# Fitting a nanobody to a DUF1987 protein

An arginine on a loop near the target's N-terminus marks this site, offering a charged tip for hydrogen bonds and a long stem for packing. The target is a DUF1987 domain-containing protein from a Bacteroidota bacterium, and the binder is a nanobody.

Target sequence: MDVLKIEPTRHKAGVLLDPDNHYIEFTGFSLPEDAMAFFLPIINWLYEYSNHCKEYIAQGVHLKVNFKLSYYNSASYRAFLEMFHIFAKMQREGLKVTINWYYEAMDSSMQEGGKDLSDIAKIDINLIEIPEKHP

Starting nanobody: QVQLVESGGGLVRPGGSLRLSCAASGSTSSINMMGWYRQAPGKQRELVARIIIDDRTEYADSVKGRFTISRDNAKNAVYLQMNSLKPEDTAVYYCNAKTPAGSLSQYWGQGTQVTVSS

A model of the two together, with the target as the first chain:
Amino acid sequence: MDVLKIEPTRHKAGVLLDPDNHYIEFTGFSLPEDAMAFFLPIINWLYEYSNHCKEYIAQGVHLKVNFKLSYYNSASYRAFLEMFHIFAKMQREGLKVTINWYYEAMDSSMQEGGKDLSDIAKIDINLIEIPEKHP
Amino acid sequence: QVQLVESGGGLVRPGGSLRLSCAASGSTSSINMMGWYRQAPGKQRELVARIIIDDRTEYADSVKGRFTISRDNAKNAVYLQMNSLKPEDTAVYYCNAKTPAGSLSQYWGQGTQVTVSS
């Protein structure tokens, strides 16, 4: 499988899908103008990754997923939920999966979003508070 | 390299109104989200209102219906219209701006005092 990397823009999240290091990261702002065009390659990559799940379990792989978002719209939320279902399926099959969901202390909407995804998809996450930065 | 300057704070009686202004200068074309935060003595800073590049607005529950955030892209400015002010709104109000990198690339103003007292 190839690395999928998308540089962040004003409307598109930064994305890193690294199959060899078993690492997934989302950053920045997610409000793509065409959500299907943006997320379909990402979701297809995750489905292909999940096809190797038995091999990864045998190798003792630990999949790590970091959500470091400042904002996301409702279309992005639906895509994240589909990804969470994939993560949950791999975890039920025996893969070690850690999901870290970062939020600022002042951003209750971001914190609630992560908790809702975790509850709906039935997979535990780590809610990680980003320390306040002010001079 | 963005500088934020707040203005419009002051002393007002309960039920009064204030309009805060935040002027942005420097590399302002990269700003994705601007907002107002407040901090009362001994309390954590809290989000009051924010506006995203798609013009969506979000408000804290405690200010919904009383406060309105707006943006003037020509002036690179955001405003907070504060109506029906309460003593509980007393705080230093800070302007914040985030670039596409989000929390990793953000800027704060120096703050402006709002005091609501009889």

Every structure and outcome here reflects a computed view of the interface, not a laboratory measurement. Each candidate is made from the parent sequence, meaning the best design so far. Residues are numbered sequentially along each chain, not by an antibody scheme.

## 1. I31K

What does I31K, a lysine in the binder's CDR1, do?

Result: The modelled interface deteriorates sharply. Binder Ile31 hydrogen-bonds through its backbone to target Arg10, whereas the candidate cannot be placed reliably on the target. Repulsion between lysine and arginine is a plausible cause, though there is no dependable structure to confirm it.

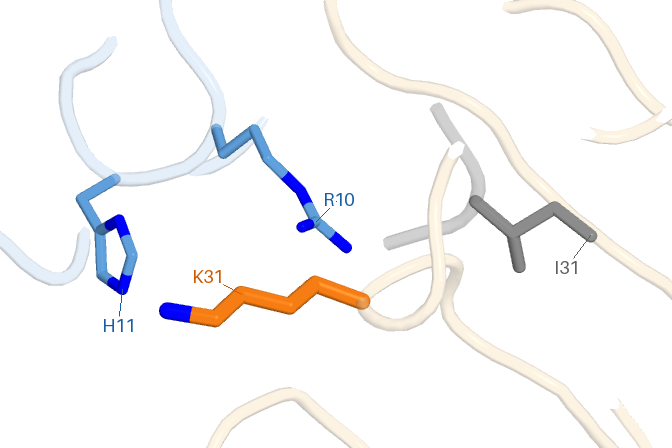
I31K laid onto the parent's pose, with the old side chain gray, the new one orange, and target Arg10 and His11 blue. Throughout, dashed lines are the polar contacts of just the one model drawn; the text counts only contacts that most of the models share.

## 2. S29D

How does an acidic CDR1 mutation, S29D, fare?

Result: The modelled interface is essentially unchanged, so serine stays. Binder Ser29 only grazes target Arg10, while Asp29 forms a backbone hydrogen bond to it, and binder Tyr94 gains contact with target Pro135. No salt bridge appears, which may be why the charge earns nothing.

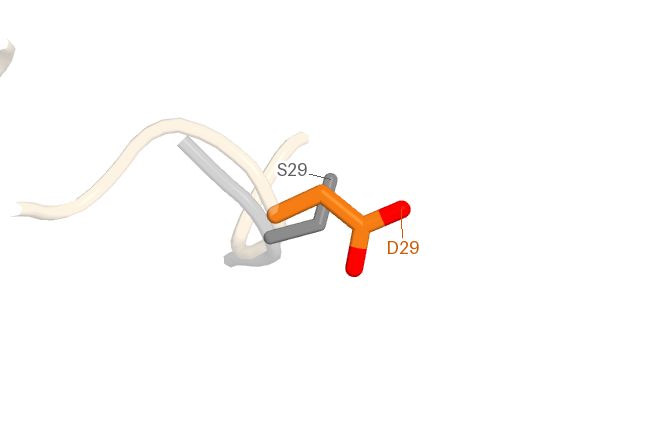
S29D, with no target residue close enough to draw.

## 3. N32L+T99V

What follows when N32L+T99V makes two polar residues nonpolar?

Result: A large deterioration of the modelled interface follows, leaving no trustworthy pose. Binder Asn32 had hydrogen-bonded to the backbone and side chain of target Arg10 while resting against Arg10 and Phe29; binder Thr99 merely brushed Phe29. Leucine has no amide for those bonds, making N32L the likelier culprit, but the mutations are not separated.

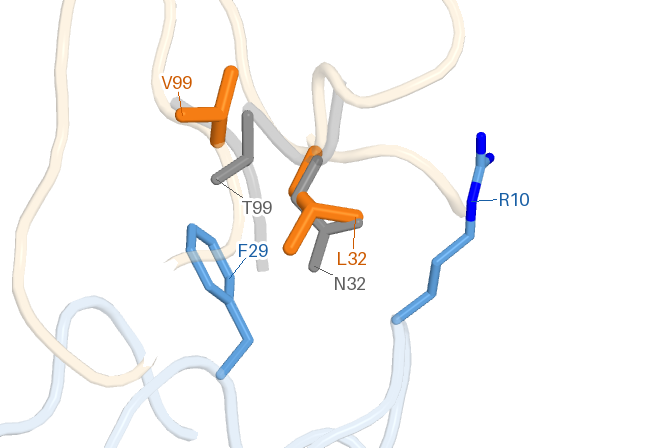
N32L+T99V beside target Arg10 and Phe29.

## 4. I53W

How does the site respond to a larger CDR2 side chain, I53W?

Result: The modelled interface deteriorates. Binder Ile53 lies against target Arg10, His11 and Leu31. Tryptophan adds a hydrogen bond to the Arg10 backbone but leaves Leu31. Binder Asp54 also loses Leu31, and binder Pro100 loses Arg10, suggesting that the bulky ring fits less well and unsettles nearby packing.

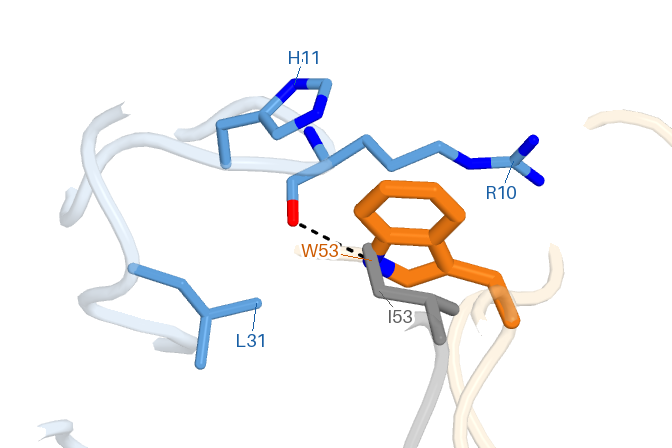
I53W with target Arg10, His11 and Leu31.

## 5. I53S+S103V

What comes of I53S+S103V, which removes a branched hydrocarbon from CDR2 and adds one to CDR3?

Result: This pair makes the modelled interface deteriorate. Binder Ser53 hardly reaches target Arg10, and the packing of binder positions 53 and 54 on target Leu31 disappears. Binder Val103 keeps the backbone hydrogen bond to target Ser70 and reaches target Ile130, but loses serine's hydrogen bond to target Glu104. Either mutation could be responsible.

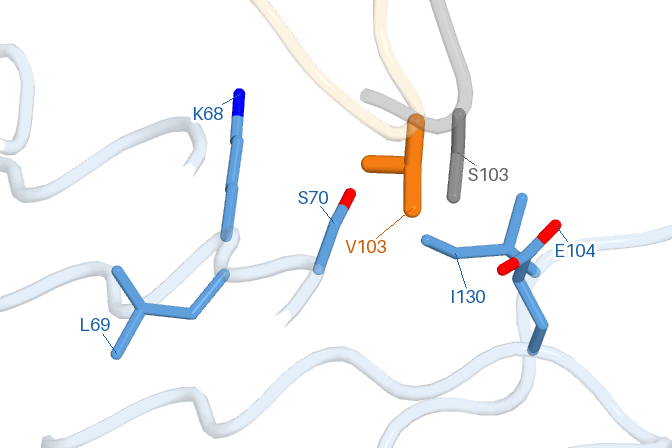
S103V with target Lys68, Leu69, Ser70, Glu104 and Ile130.

## 6. I52L

Does moving a methyl branch in CDR2, as I52L does, matter?

Result: It does, and the modelled interface deteriorates. Both side chains sit against target Tyr71, so the contacts do not explain the difference. Isoleucine's shape may simply match the ring better.

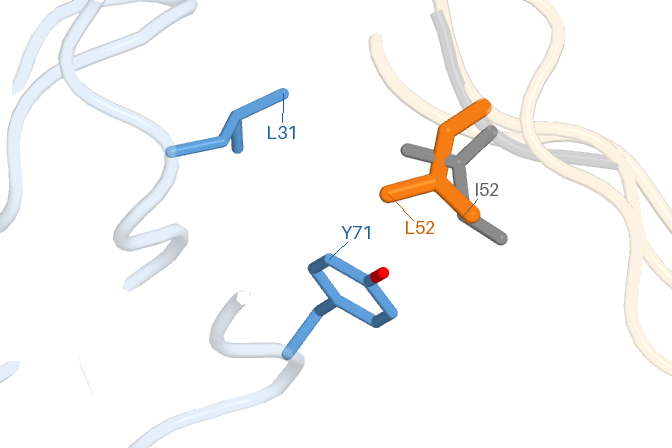
I52L near target Leu31 and Tyr71.

## 7. S103F

What happens when S103F places an aromatic ring in CDR3?

Result: The modelled interface improves, and S103F joins the parent sequence. Serine's hydrogen bonds to target Ser70 and Glu104 give way to packing against target Lys68, Tyr102 and Ile130. Next door, binder Leu104 settles onto target Glu104 and Ile130. These strand residues offer a ring and several stretches of hydrocarbon, and covering them probably outweighs the lost polar contacts.

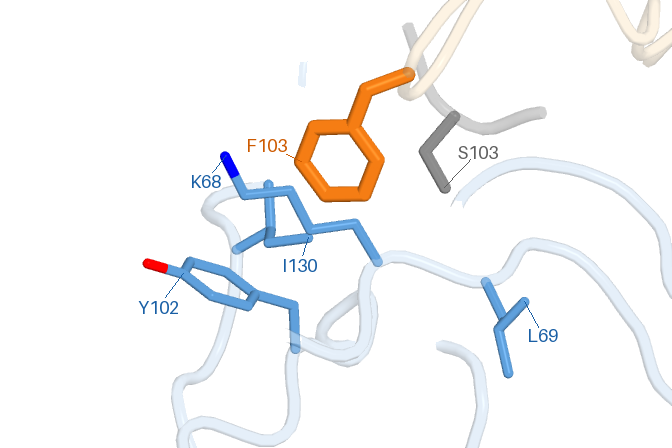
S103F with target Lys68, Leu69, Tyr102 and Ile130, the old binder laid onto the new pose.

## 8. I53Q+L104K

How does the new parent sequence take two polar mutations, I53Q+L104K?

Result: Its modelled interface deteriorates severely. Binder Gln53 hydrogen-bonds to target Arg10 and still touches Leu31, but drops His11. Binder Lys104 abandons leucine's contacts with target Glu104 and Ile130. Elsewhere, binder Asn32 loses a hydrogen bond to Arg10, while binder Asp54 and Trp108 come off target Leu31 and Met106, respectively. The new hydrogen bonds apparently cannot offset these losses, though neither mutation can be blamed alone.

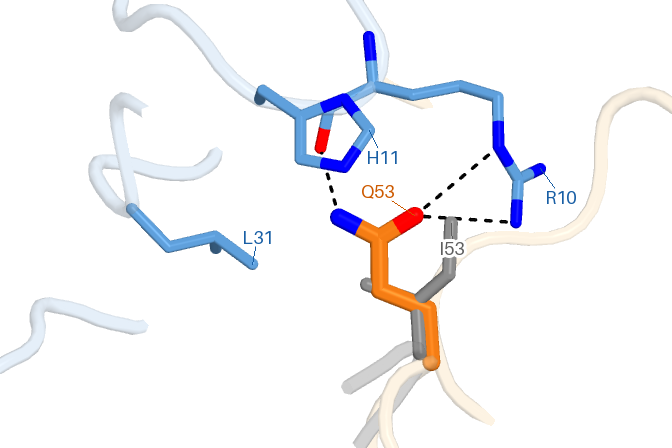
I53Q with target Arg10, His11 and Leu31.

## 9. I52D

What is the effect of a negative charge in CDR2, through I52D?

Result: With aspartate, the modelled interface deteriorates. Binder position 52 no longer rests on target Tyr71. Binder Asp54 trades packing on target Leu31 for a hydrogen bond to His11, and binder Arg45 stops packing against target His134. Together with I52L, this suggests that Tyr71 favors both isoleucine's nonpolar character and its shape.

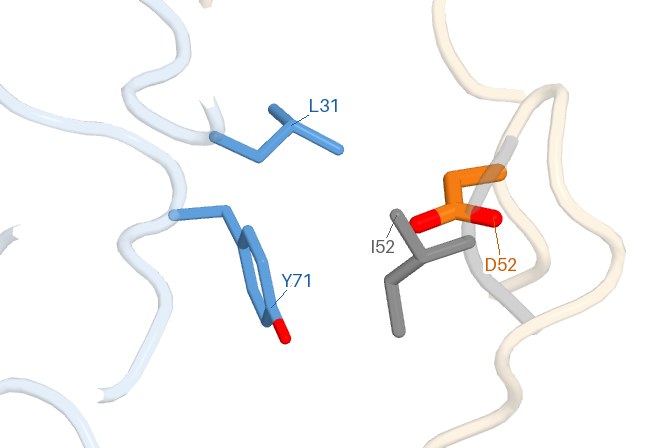
I52D near target Leu31 and Tyr71.

## 10. P100Y

Where does replacing the CDR3 proline, in P100Y, lead?

Result: The modelled interface improves, and the parent sequence now carries P100Y+S103F. In the preceding parent, binder Pro100 packs only against target Arg10; Tyr100 covers target Thr9 as well. A longer side chain plausibly lies along more of this loop, although freeing the backbone from proline could also contribute.

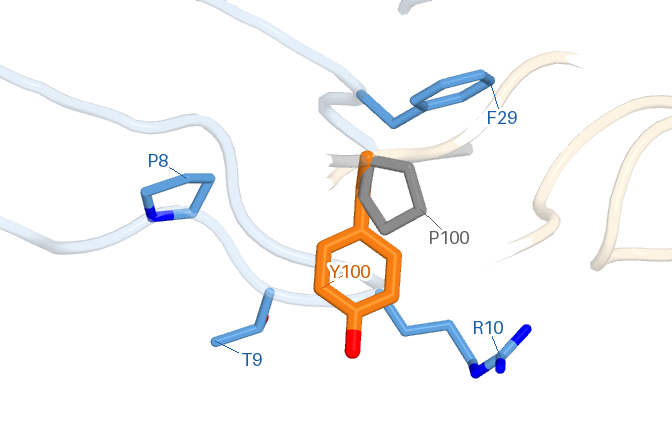
P100Y with target Pro8, Thr9, Arg10 and Phe29.

## 11. T99N

What does T99N do at the neighboring position?

Result: Here the modelled interface deteriorates. Threonine and asparagine both just skim target Phe29. Binder Phe103 gains contacts with target Leu69 and Ser70, while binder Leu104 leaves target Glu104 and Ile130. These shifts give no clear explanation; threonine may help shape CDR3.

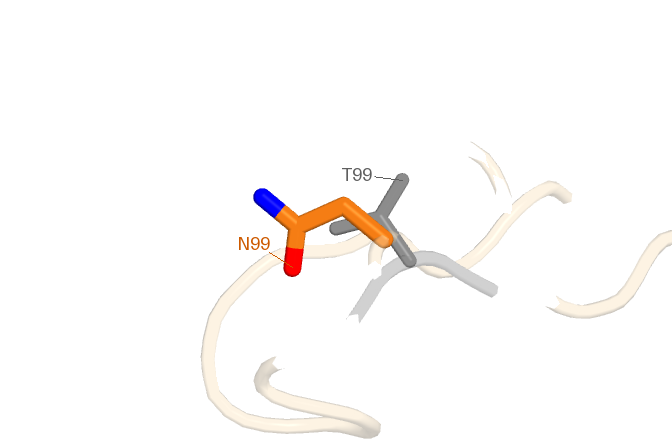
T99N, with no target residue near enough to show.

## 12. Y100M

How does a flexible chain compare with a ring in Y100M?

Result: The modelled interface holds about level, and tyrosine is retained. Binder Met100 also covers target Thr9 and Arg10, so reach seems to matter more than aromaticity. Binder Phe103 and Leu104 change contacts just as they do with T99N, which argues against that shift alone explaining the previous outcome.

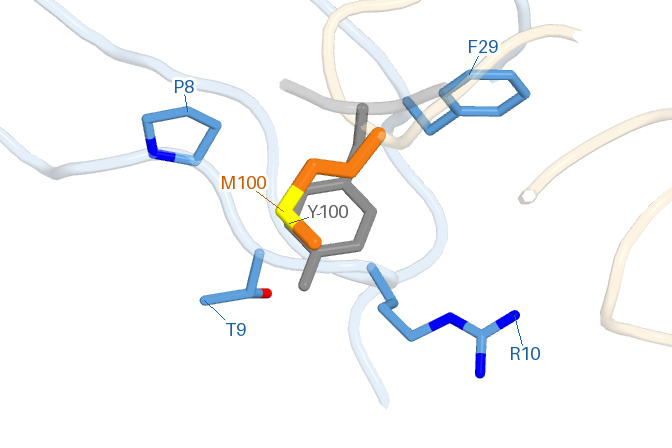
Y100M with target Pro8, Thr9, Arg10 and Phe29.

## 13. I31F

What does a large uncharged residue bring to CDR1 in I31F?

Result: The modelled interface comes out about the same, so isoleucine remains. Binder Phe31 has no lasting target contact. Target Arg10 loses hydrogen bonds from binder positions 29, 31 and 32 and packing from Tyr100, while binder Phe103 gains target Leu69 and Ser70. The contacts do not readily explain the even outcome. The contrast with I31K suggests that lysine's problem is charge rather than size.

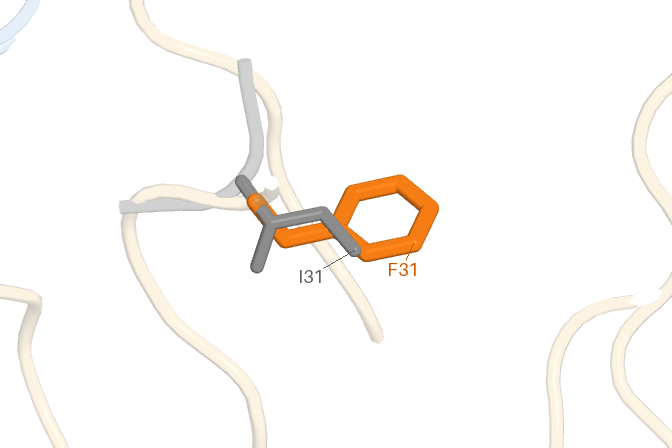
I31F, with no target residue within drawing range.

## 14. I53S+Y100D

How do two short polar side chains, from I53S+Y100D, perform?

Result: The modelled interface deteriorates greatly. Binder Ser53 exchanges packing on target Arg10 and Leu31 for a hydrogen bond to His11. Binder Asp100 loses target Thr9 and only brushes Arg10 and Phe29, forming no salt bridge. Binder Glu58 gains a hydrogen bond to target Tyr71. Stripping packing from around Arg10 is the likely cost, with each mutation's share unknown.

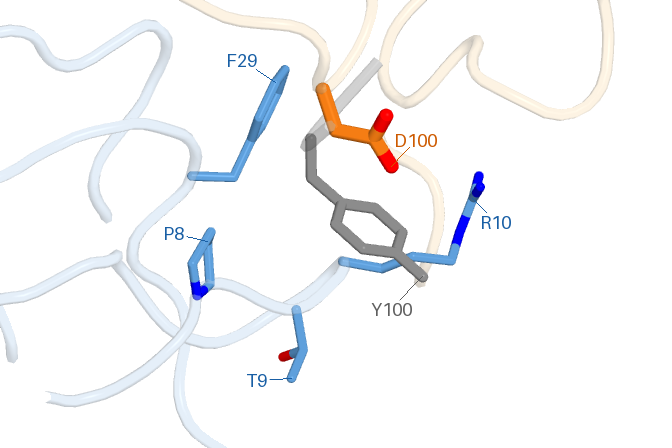
Y100D with target Pro8, Thr9, Arg10 and Phe29.

## 15. M34V+R56T

What happens when M34V+R56T shortens side chains in CDR1 and CDR2?

Result: The modelled interface improves, and both mutations are kept. Binder position 34 has no consistent target contact before or after, and position 56 only grazes target Tyr71 in both parent and candidate. The contacts leave the gain unexplained. An effect on loop shape is conceivable, but neither mutation can be credited alone.

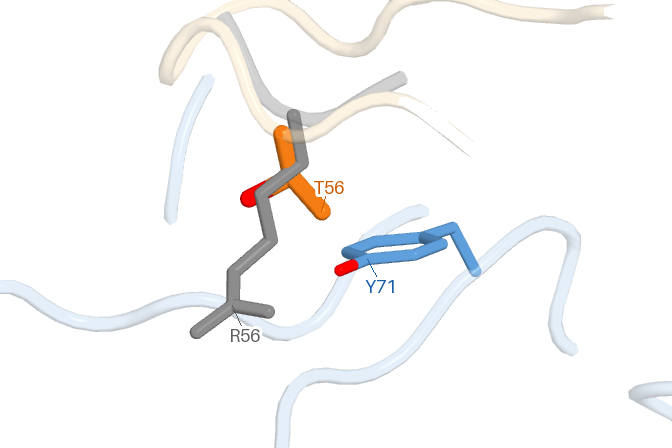
R56T beside target Tyr71.

## What the target favors

The best design carries M34V+R56T+P100Y+S103F. Its interface is confidently predicted and far better, as modelled, than that of the starting nanobody.

Final sequence: QVQLVESGGGLVRPGGSLRLSCAASGSTSSINMVGWYRQAPGKQRELVARIIIDDTTEYADSVKGRFTISRDNAKNAVYLQMNSLKPEDTAVYYCNAKTYAGFLSQYWGQGTQVTVSS

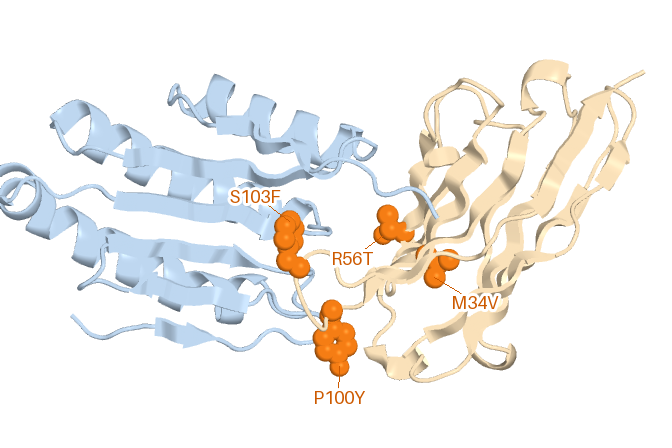
The final complex, with the target pale blue, the binder pale orange, and side chains that differ from the start as orange spheres.

Around target Arg10, the predictions favor hydrogen bonds from CDR1 combined with packing from the other loops. Binder Asn32 supplies an amide, the backbones of Ser29 and Ile31 add hydrogen bonds, and Ile53 provides a medium-sized nonpolar surface. Binder position 100 does best with a long uncharged side chain, tyrosine or methionine, that also reaches target Thr9.

On the target's strands, the predictions favor phenylalanine at binder position 103, against target Lys68, Leu69, Tyr102 and Ile130, with binder Leu104 alongside. Target Tyr71 prefers binder Ile52 to leucine or aspartate. Binder Thr99 and the pair Val34 and Thr56 are also favored, despite little direct contact.

Other modelled contacts come from residues that no candidate changes, so their importance is untested. Binder Arg50 and Lys98 form salt bridges with target Asp107 and Glu104, respectively, and binder framework residues Tyr37, Arg45 and Trp108 gather around target Met106.

The predictions disfavor lysine at binder position 31, tryptophan at 53, and the combination that removes Asn32. They also disfavor every candidate that replaces a packing residue at binder position 52, 53, 100 or 104 with serine, glutamine or a charged side chain, even when new hydrogen bonds appear.